The surface this nanobody covers is mostly helical, a strip of hydrophobic side chains with charged residues along it. It belongs to a LysR family regulatory helix-turn-helix protein from Cupriavidus.

Target sequence: MDQLAAMQIFTNIVDRGGCVRASEALGIPKSVIFRSIILLESQLGARLICRTTRNVRLTEEGAYYYGMCKRILSAIAEADLSEGQNQA

Starting nanobody: QVQLQESGGGLVQAGGSLRLSCAGSGRIDSSYFMAWFRQAPGKEREFVSSIRWSGGFTVYRDSVKGRFTIARDNAANAVYLQMNSLKPEDTAVYYCAAAHPYDTPTYWGQGTQVTVSS

The two are predicted to dock like this:
């Protein structure tokens, strides 16, 4: 599983309020989204999303990982700034 | 303020190993994570690996998992990337970064070149 795709999937689940809305936004089947989150949590050794609810609720580790993912994804986007490439 | 300096890059044959180091100056507290990114000529910057400064929570992109290992040394204020079984597609400038999950800014090193020849 590509870690960037996993980060994008996870952040979209949170930002859009669920797997269905993330599936629609990303154009990825819901089954792939579910498997990606299960694999991600296994790889991290931590629960990120509360298992027992239909609404998206983050665990403490999930909130940390969400913040980290947003920073990493923003860092990739910011690196593509075309103007002012003088390297401060 | 955090300043980061990478070292350990160089030229290596495919199948070889390199160990990158990222030394921090300034205070890095337990809420930070440290990450490695890389950028090959003509390609977008990509995430390689990250580690929570307080420990655990290691993340690797799939293409490097099992070959690369990220480690931290809090006493030395440093993070390392052990790169084994290197492939030509690993050729890139490798950047170290430090960030809080929710606070700005992200701190960057200057990058270190890794070149893997076939």
């Amino acid at each position: 599983m590509d870690q960037l795709a996993a980060m994008q999937i996870f952040t979209n689940i949170v930002d859009r309020g669920g797997c269905v809305r993330a599936s629609e936004a990303l154009g990825i089947p819901k089954s792939v989204i579910f498997r990606s989150i299960i694999l991600l949590e296994s790889q991290l050794g931590a629960r990120l999303i509360c298992r027992t609810t239909r609404n998206v609720r983050l665990t403490e580790e999930g909130a940390y990982y969400y913040g980290m993912c947003k920073r990493i994804l923003s860092a990739i986007a910011e690196a593509d700034l075309s103007e002012g490439q003088n390297q401060a | 303020q955090v300043q980061l300096q990478e070292s350990g890059g160089g030229l290596v044959q495919a199948g070889g190993s390199l160990r990158l180091s990222c030394a921090g100056s300034g205070r890095i507290d337990s809420s930070y994570f440290m990450a490695w990114f890389r950028q090959a000529p003509g390609k977008e910057r990509e995430f390689v690996s990250s580690i929570r400064w307080s420990g655990g929570f290691t993340v690797y992109r799939d293409s490097v998992k099992g070959r690369f290992t990220i480690a931290r040394d809090n006493a030395a204020n440093a993070v390392y990337l052990q790169m084994n079984s290197l492939k030509p597609e690993d050729t890139a400038v490798y950047y170290c970064a430090a960030a809080h999950p929710y606070d700005t800014p992200t701190y960057w090193g200057q990058g270190t070149q890794v070149t893997v020849s076939s």

Every structure and binding outcome here is a computer prediction rather than a measurement. Residues are numbered sequentially along each chain, not by an antibody scheme. Each mutant is built on the best design so far, called the reference, and compared with it.

The first mutant is R52->V + H100->Y. In the starting binder, R52 of CDR2 rests against target Y64, and H100 of CDR3 makes a backbone hydrogen bond with target R71. Set against the reference, this mutant is predicted to bind far more weakly. No reliable bound structure emerges, so the contacts cannot show which replacement is responsible, and neither is kept.

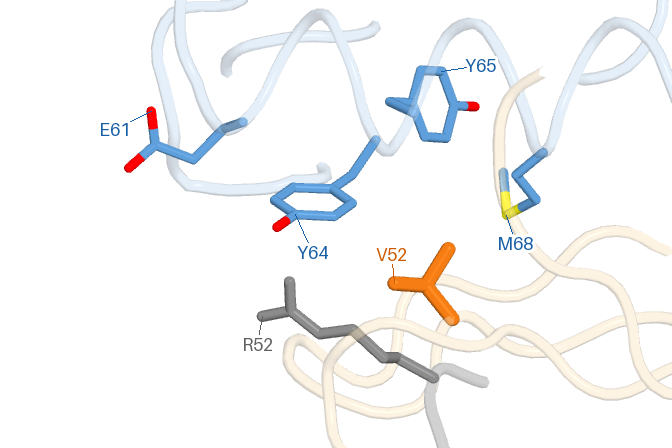
R52->V beside target E61, Y64, Y65 and M68, with the old side chain gray, the new one orange and target residues blue. Dashes in these pictures mark polar contacts in a single prediction; the text counts only contacts that most of the models share.

F33->L alters a CDR1 residue whose ring lies against target M68, R71 and I72. Introduce it, and the result is a large decline in predicted binding. The binder can no longer be placed with confidence. Leucine is still hydrophobic, which suggests that this patch needs the size or flat face of the ring as well.

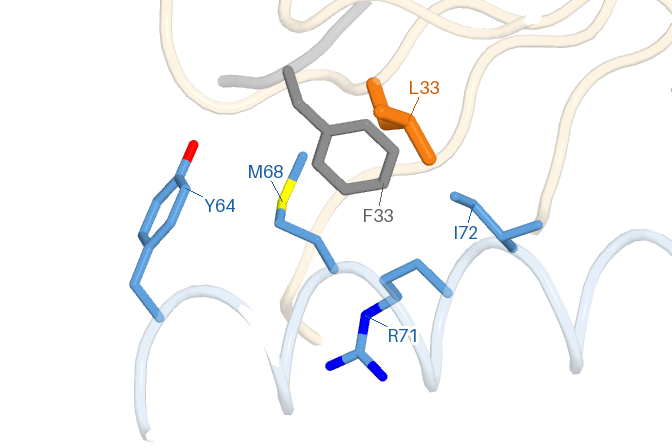
F33->L among target Y64, M68, R71 and I72.

S31->N + D103->S changes two loops. Binder S31, in CDR1, only grazes target Y64, while D103, in CDR3, shares a backbone hydrogen bond with target R71. This mutant is expected to show stronger binding than the reference, and it takes over that role. N31 now makes a backbone hydrogen bond with target Y64, S103 preserves the bond to R71, and framework R45 gains one to the backbone of target A75. The added bonds may explain the gain, as may the removal of a negative charge, but neither replacement can be credited alone.

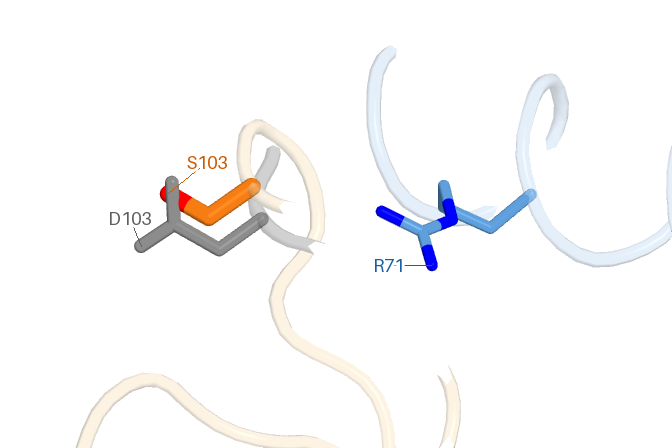
D103->S next to target R71.

F33->Q puts an amide in place of the ring that meets target M68, R71 and I72. If it is engineered into the binder, the target is predicted to find a much looser partner. The complex has no dependable geometry, plausibly because a polar side chain is a poor cover for methionine and isoleucine. F33 stays.

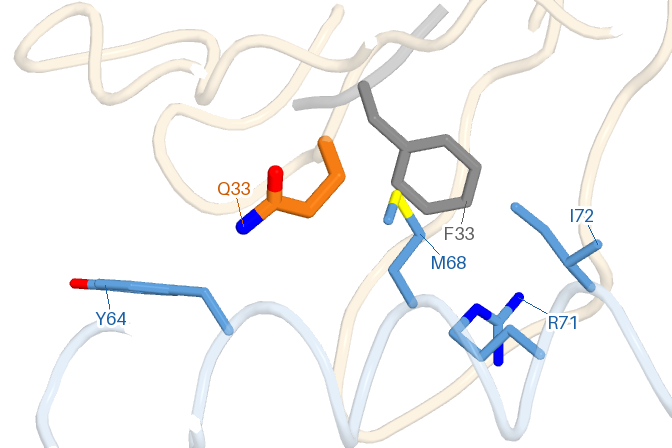
F33->Q with target Y64, M68, R71 and I72.

Y102->R replaces a CDR3 tyrosine that lies against target A63, Y66 and G67 and hydrogen-bonds to the backbones of A63 and G67. The prediction is that it weakens binding. R102 finds no lasting contact, and the bond from binder R45 to target A75 also disappears. A flexible, charged side chain probably settles less well than a ring on this stretch of helix, so the tyrosine is retained.

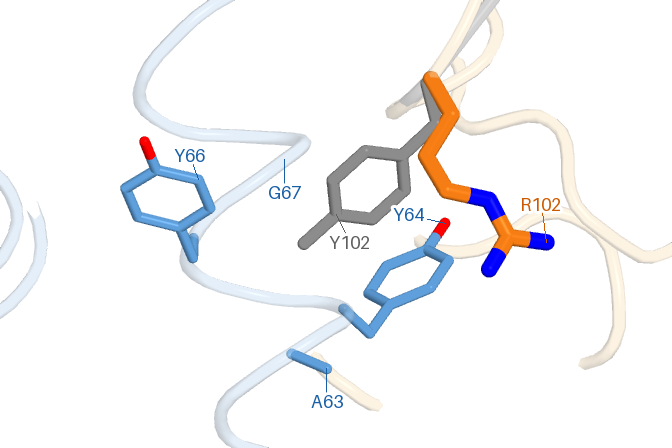
Y102->R near target A63, Y64, Y66 and G67.

P101->K changes the neighboring CDR3 residue, which touches target Y64 and G67. It leaves the nanobody a far weaker binder in the prediction, with no trustworthy bound arrangement. Glycine exposes the helix backbone, and lysine may bring a charge into that close space with nothing to compensate for it.

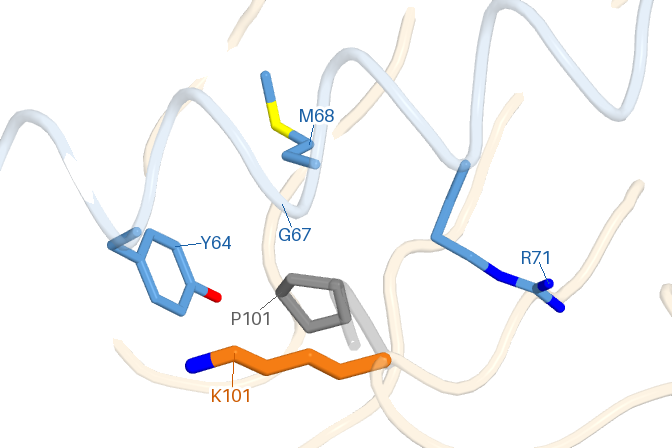
P101->K facing target Y64, G67, M68 and R71.

F33->V places a short, branched side chain where the binder's ring contacts target M68, R71 and I72. Compared with the reference, the mutant is computed to bind much more weakly. Its placement is uncertain, but valine is probably too small to span the residues that phenylalanine covers.

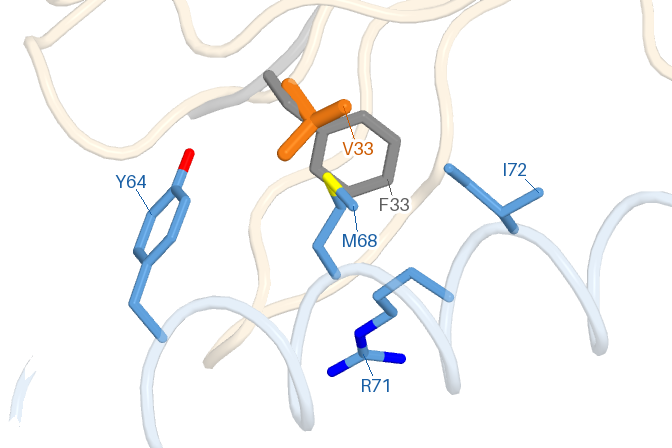
F33->V alongside target Y64, M68, R71 and I72.

In R52->N + S103->R, the outgoing arginine leans on target Y64 and the serine has a backbone hydrogen bond with target R71. Make both replacements, and predicted binding declines. N52 hydrogen-bonds to target Y65 and touches M68, while R103 hardly reaches R71. The whole binder shifts: its F57 gains target M7, L40 and L44, but its F33 loses target R71 and its F37 loses target I72. Repulsion between R103 and target R71 could contribute, although the two replacements cannot be separated. The reference stands.

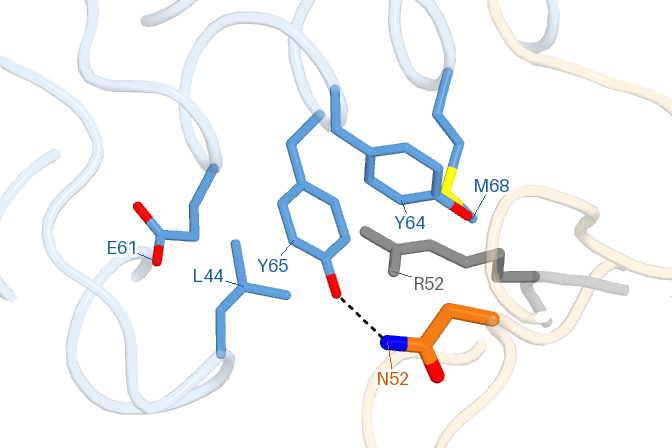
R52->N amid target L44, E61, Y64, Y65 and M68.

P101->L exchanges the proline over target Y64 and G67 for a larger aliphatic residue. This mutant is expected to bind more strongly, and it becomes the reference. L101 keeps both contacts and adds target M68. Elsewhere, binder F33 and R52 make new contacts with target Y64, binder F37 trades target A75 for I76, and binder N31 and Y32 give up their backbone bonds with Y64. Leucine probably fills the space above the glycine more completely, without the charge that lysine brings.

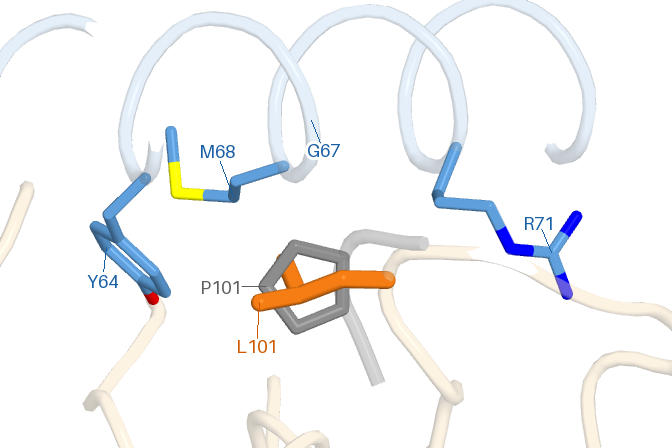
P101->L against target Y64, G67, M68 and R71.

A99->K + L101->V alters two CDR3 residues, the alanine that touches target R71 and the leucine that covers target Y64, G67 and M68. With this pair built in, the target is predicted to find the binder a far looser partner. No convincing complex forms. Lysine may be repelled by R71, and valine may lack the reach of leucine; either could account for the loss.

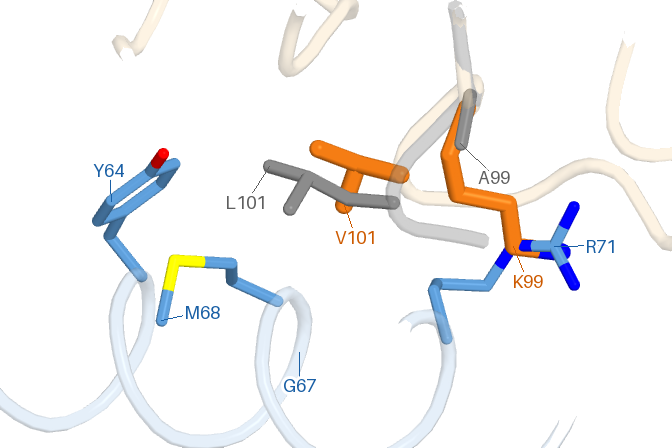
A99->K + L101->V laid onto the reference's bound position, with target Y64, G67, M68 and R71.

F33->M + L101->D changes two binder residues that share target Y64 and M68, with F33 also touching R71 and I72, and L101 touching G67. The forecast is that the pair greatly weakens binding. The binding mode is unresolved. Losing the ring and pressing a carboxylate into a nonpolar contact are both plausible costs.

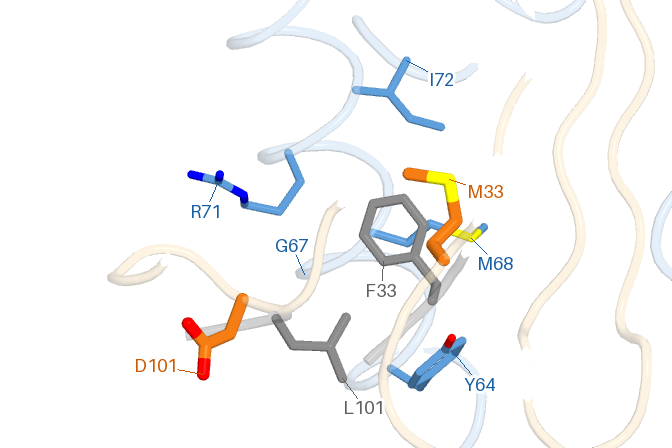
F33->M + L101->D beside target Y64, G67, M68, R71 and I72.

S103->N + T106->V concerns two CDR3 partners of target R71, both hydrogen-bonded to it, S103 by a backbone bond. The pair leaves the nanobody about as good a binder in the prediction, so the reference is unchanged. N103 keeps the backbone bond, whereas V106 merely brushes target R71 and A75. Binder A99 and P105 lose their contacts with R71, but T104 gains a backbone bond to it, so the loop appears to compensate by adjusting its hold.

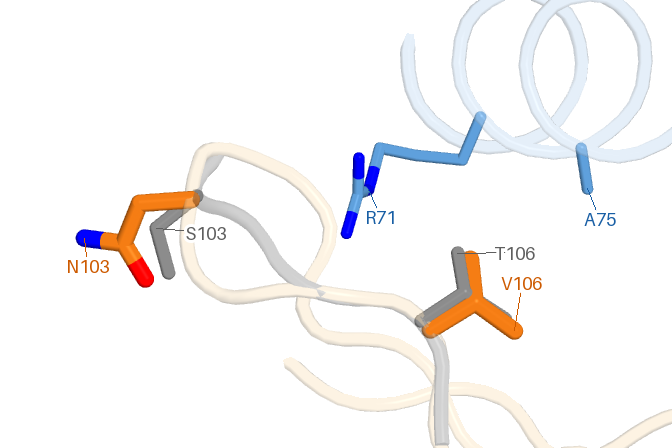
S103->N + T106->V near target R71 and A75.

F33->I + R52->N replaces the ring on target Y64, M68, R71 and I72, along with an arginine that now forms a salt bridge with target E60 and both touches and bonds with Y64. Against the reference, this mutant is modelled as binding far more weakly. I33 retains all but Y64, and N52 touches only target M68. The binder shifts, and its F37 and F47 exchange target I72 and M7 for other neighbors. Losing the salt bridge and the grip on Y64 is a likely cause, though each replacement's share is unknown.

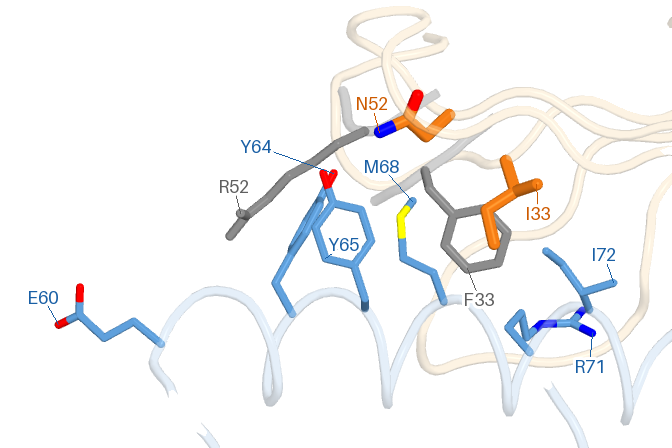
F33->I + R52->N with target E60, Y64, Y65, M68, R71 and I72.

S103->P + T106->N returns to the serine and threonine that hydrogen-bond with target R71. Introduce these, and what follows is a steep fall in predicted binding. There is no credible complex to inspect. Proline restricts the backbone and lacks an amide hydrogen, so it may distort the loop, but N106 could also be at fault.

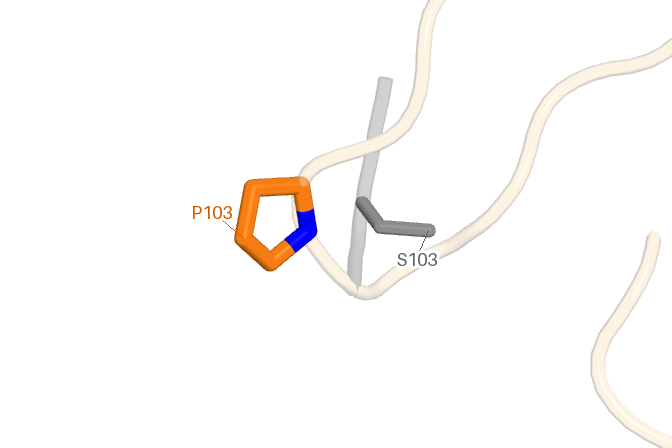
S103->P laid onto the reference's bound position, with no target residue close enough to be drawn.

S103->Q changes that serine alone, at the site of its backbone bond with target R71. The mutant is expected to show binding on par with the reference, and S103 is kept. Q103 makes the same bond, consistent with a contact that depends more on the loop's main chain than on this side chain.

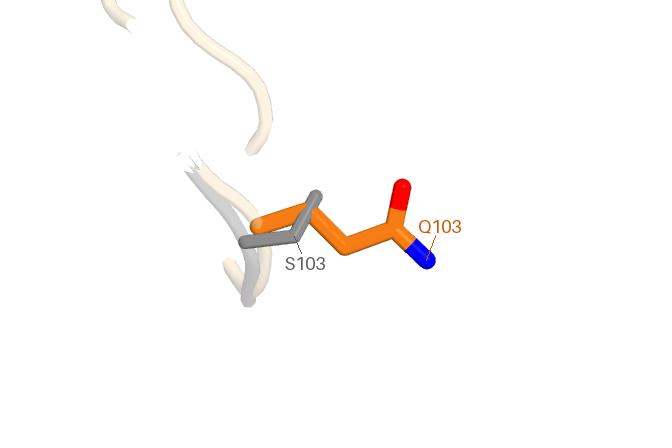
S103->Q, with no target residue near enough to appear.

R52->H + L101->W puts rings in place of the arginine that engages target E60 and Y64 and the leucine on target Y64, G67 and M68. If both are engineered in, the target is predicted to meet a much looser partner. The mutant has no well-defined position on the target. Tryptophan may be too bulky for the space, and histidine, shorter and mostly neutral, is unlikely to sustain the salt bridge.

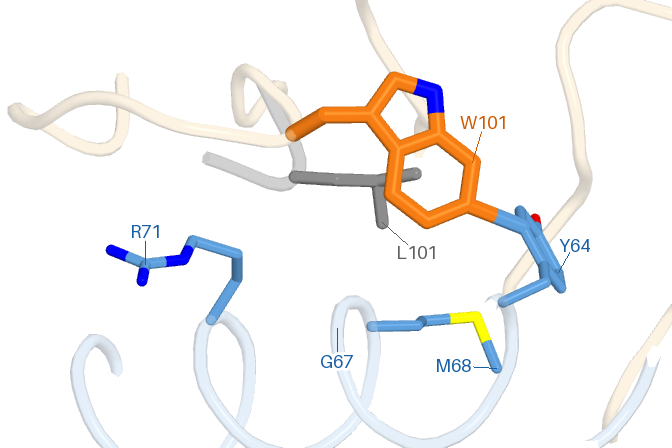
L101->W by target Y64, G67, M68 and R71.

The best design overall carries S31->N + P101->L + D103->S and is predicted to bind far better than the starting nanobody, with a confidently modelled interface.

Final sequence: QVQLQESGGGLVQAGGSLRLSCAGSGRIDSNYFMAWFRQAPGKEREFVSSIRWSGGFTVYRDSVKGRFTIARDNAANAVYLQMNSLKPEDTAVYYCAAAHLYSTPTYWGQGTQVTVSS

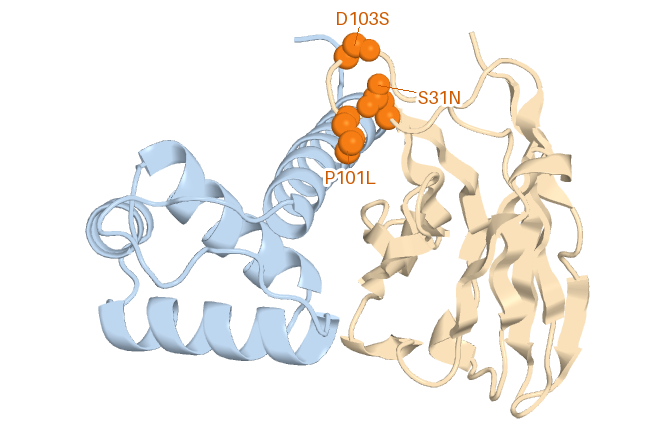
The whole final complex, with the target pale blue, the binder pale orange and side chains that differ from the start as orange spheres.

For this target, the predictions favor close hydrophobic cover of Y64, G67, M68 and I72. Binder position 33 does best with phenylalanine: leucine, valine and glutamine each cost a great deal, as do pairs containing methionine or isoleucine. Position 101 favors leucine over proline and strongly disfavors lysine, while valine, aspartate and tryptophan appear only in pairs that fare badly. Binder F37, F47, F57, V59 and W108 extend the nonpolar contact, though none is varied here. Tyrosine is preferred to arginine at 102, even though it is not among the final design's contacts.

The favored polar contacts center on target R71 and E60. CDR3 holds R71 largely through backbone hydrogen bonds, and neutral polar residues suit binder position 103, while 106 tolerates valine alongside N103. Arginine at binder position 52 pairs with E60 and is worth keeping, since every mutant lacking it is predicted to bind worse, although it is never replaced alone. With the same caution about paired replacements, the predictions argue against proline at 103 and against new positive charges beside target R71.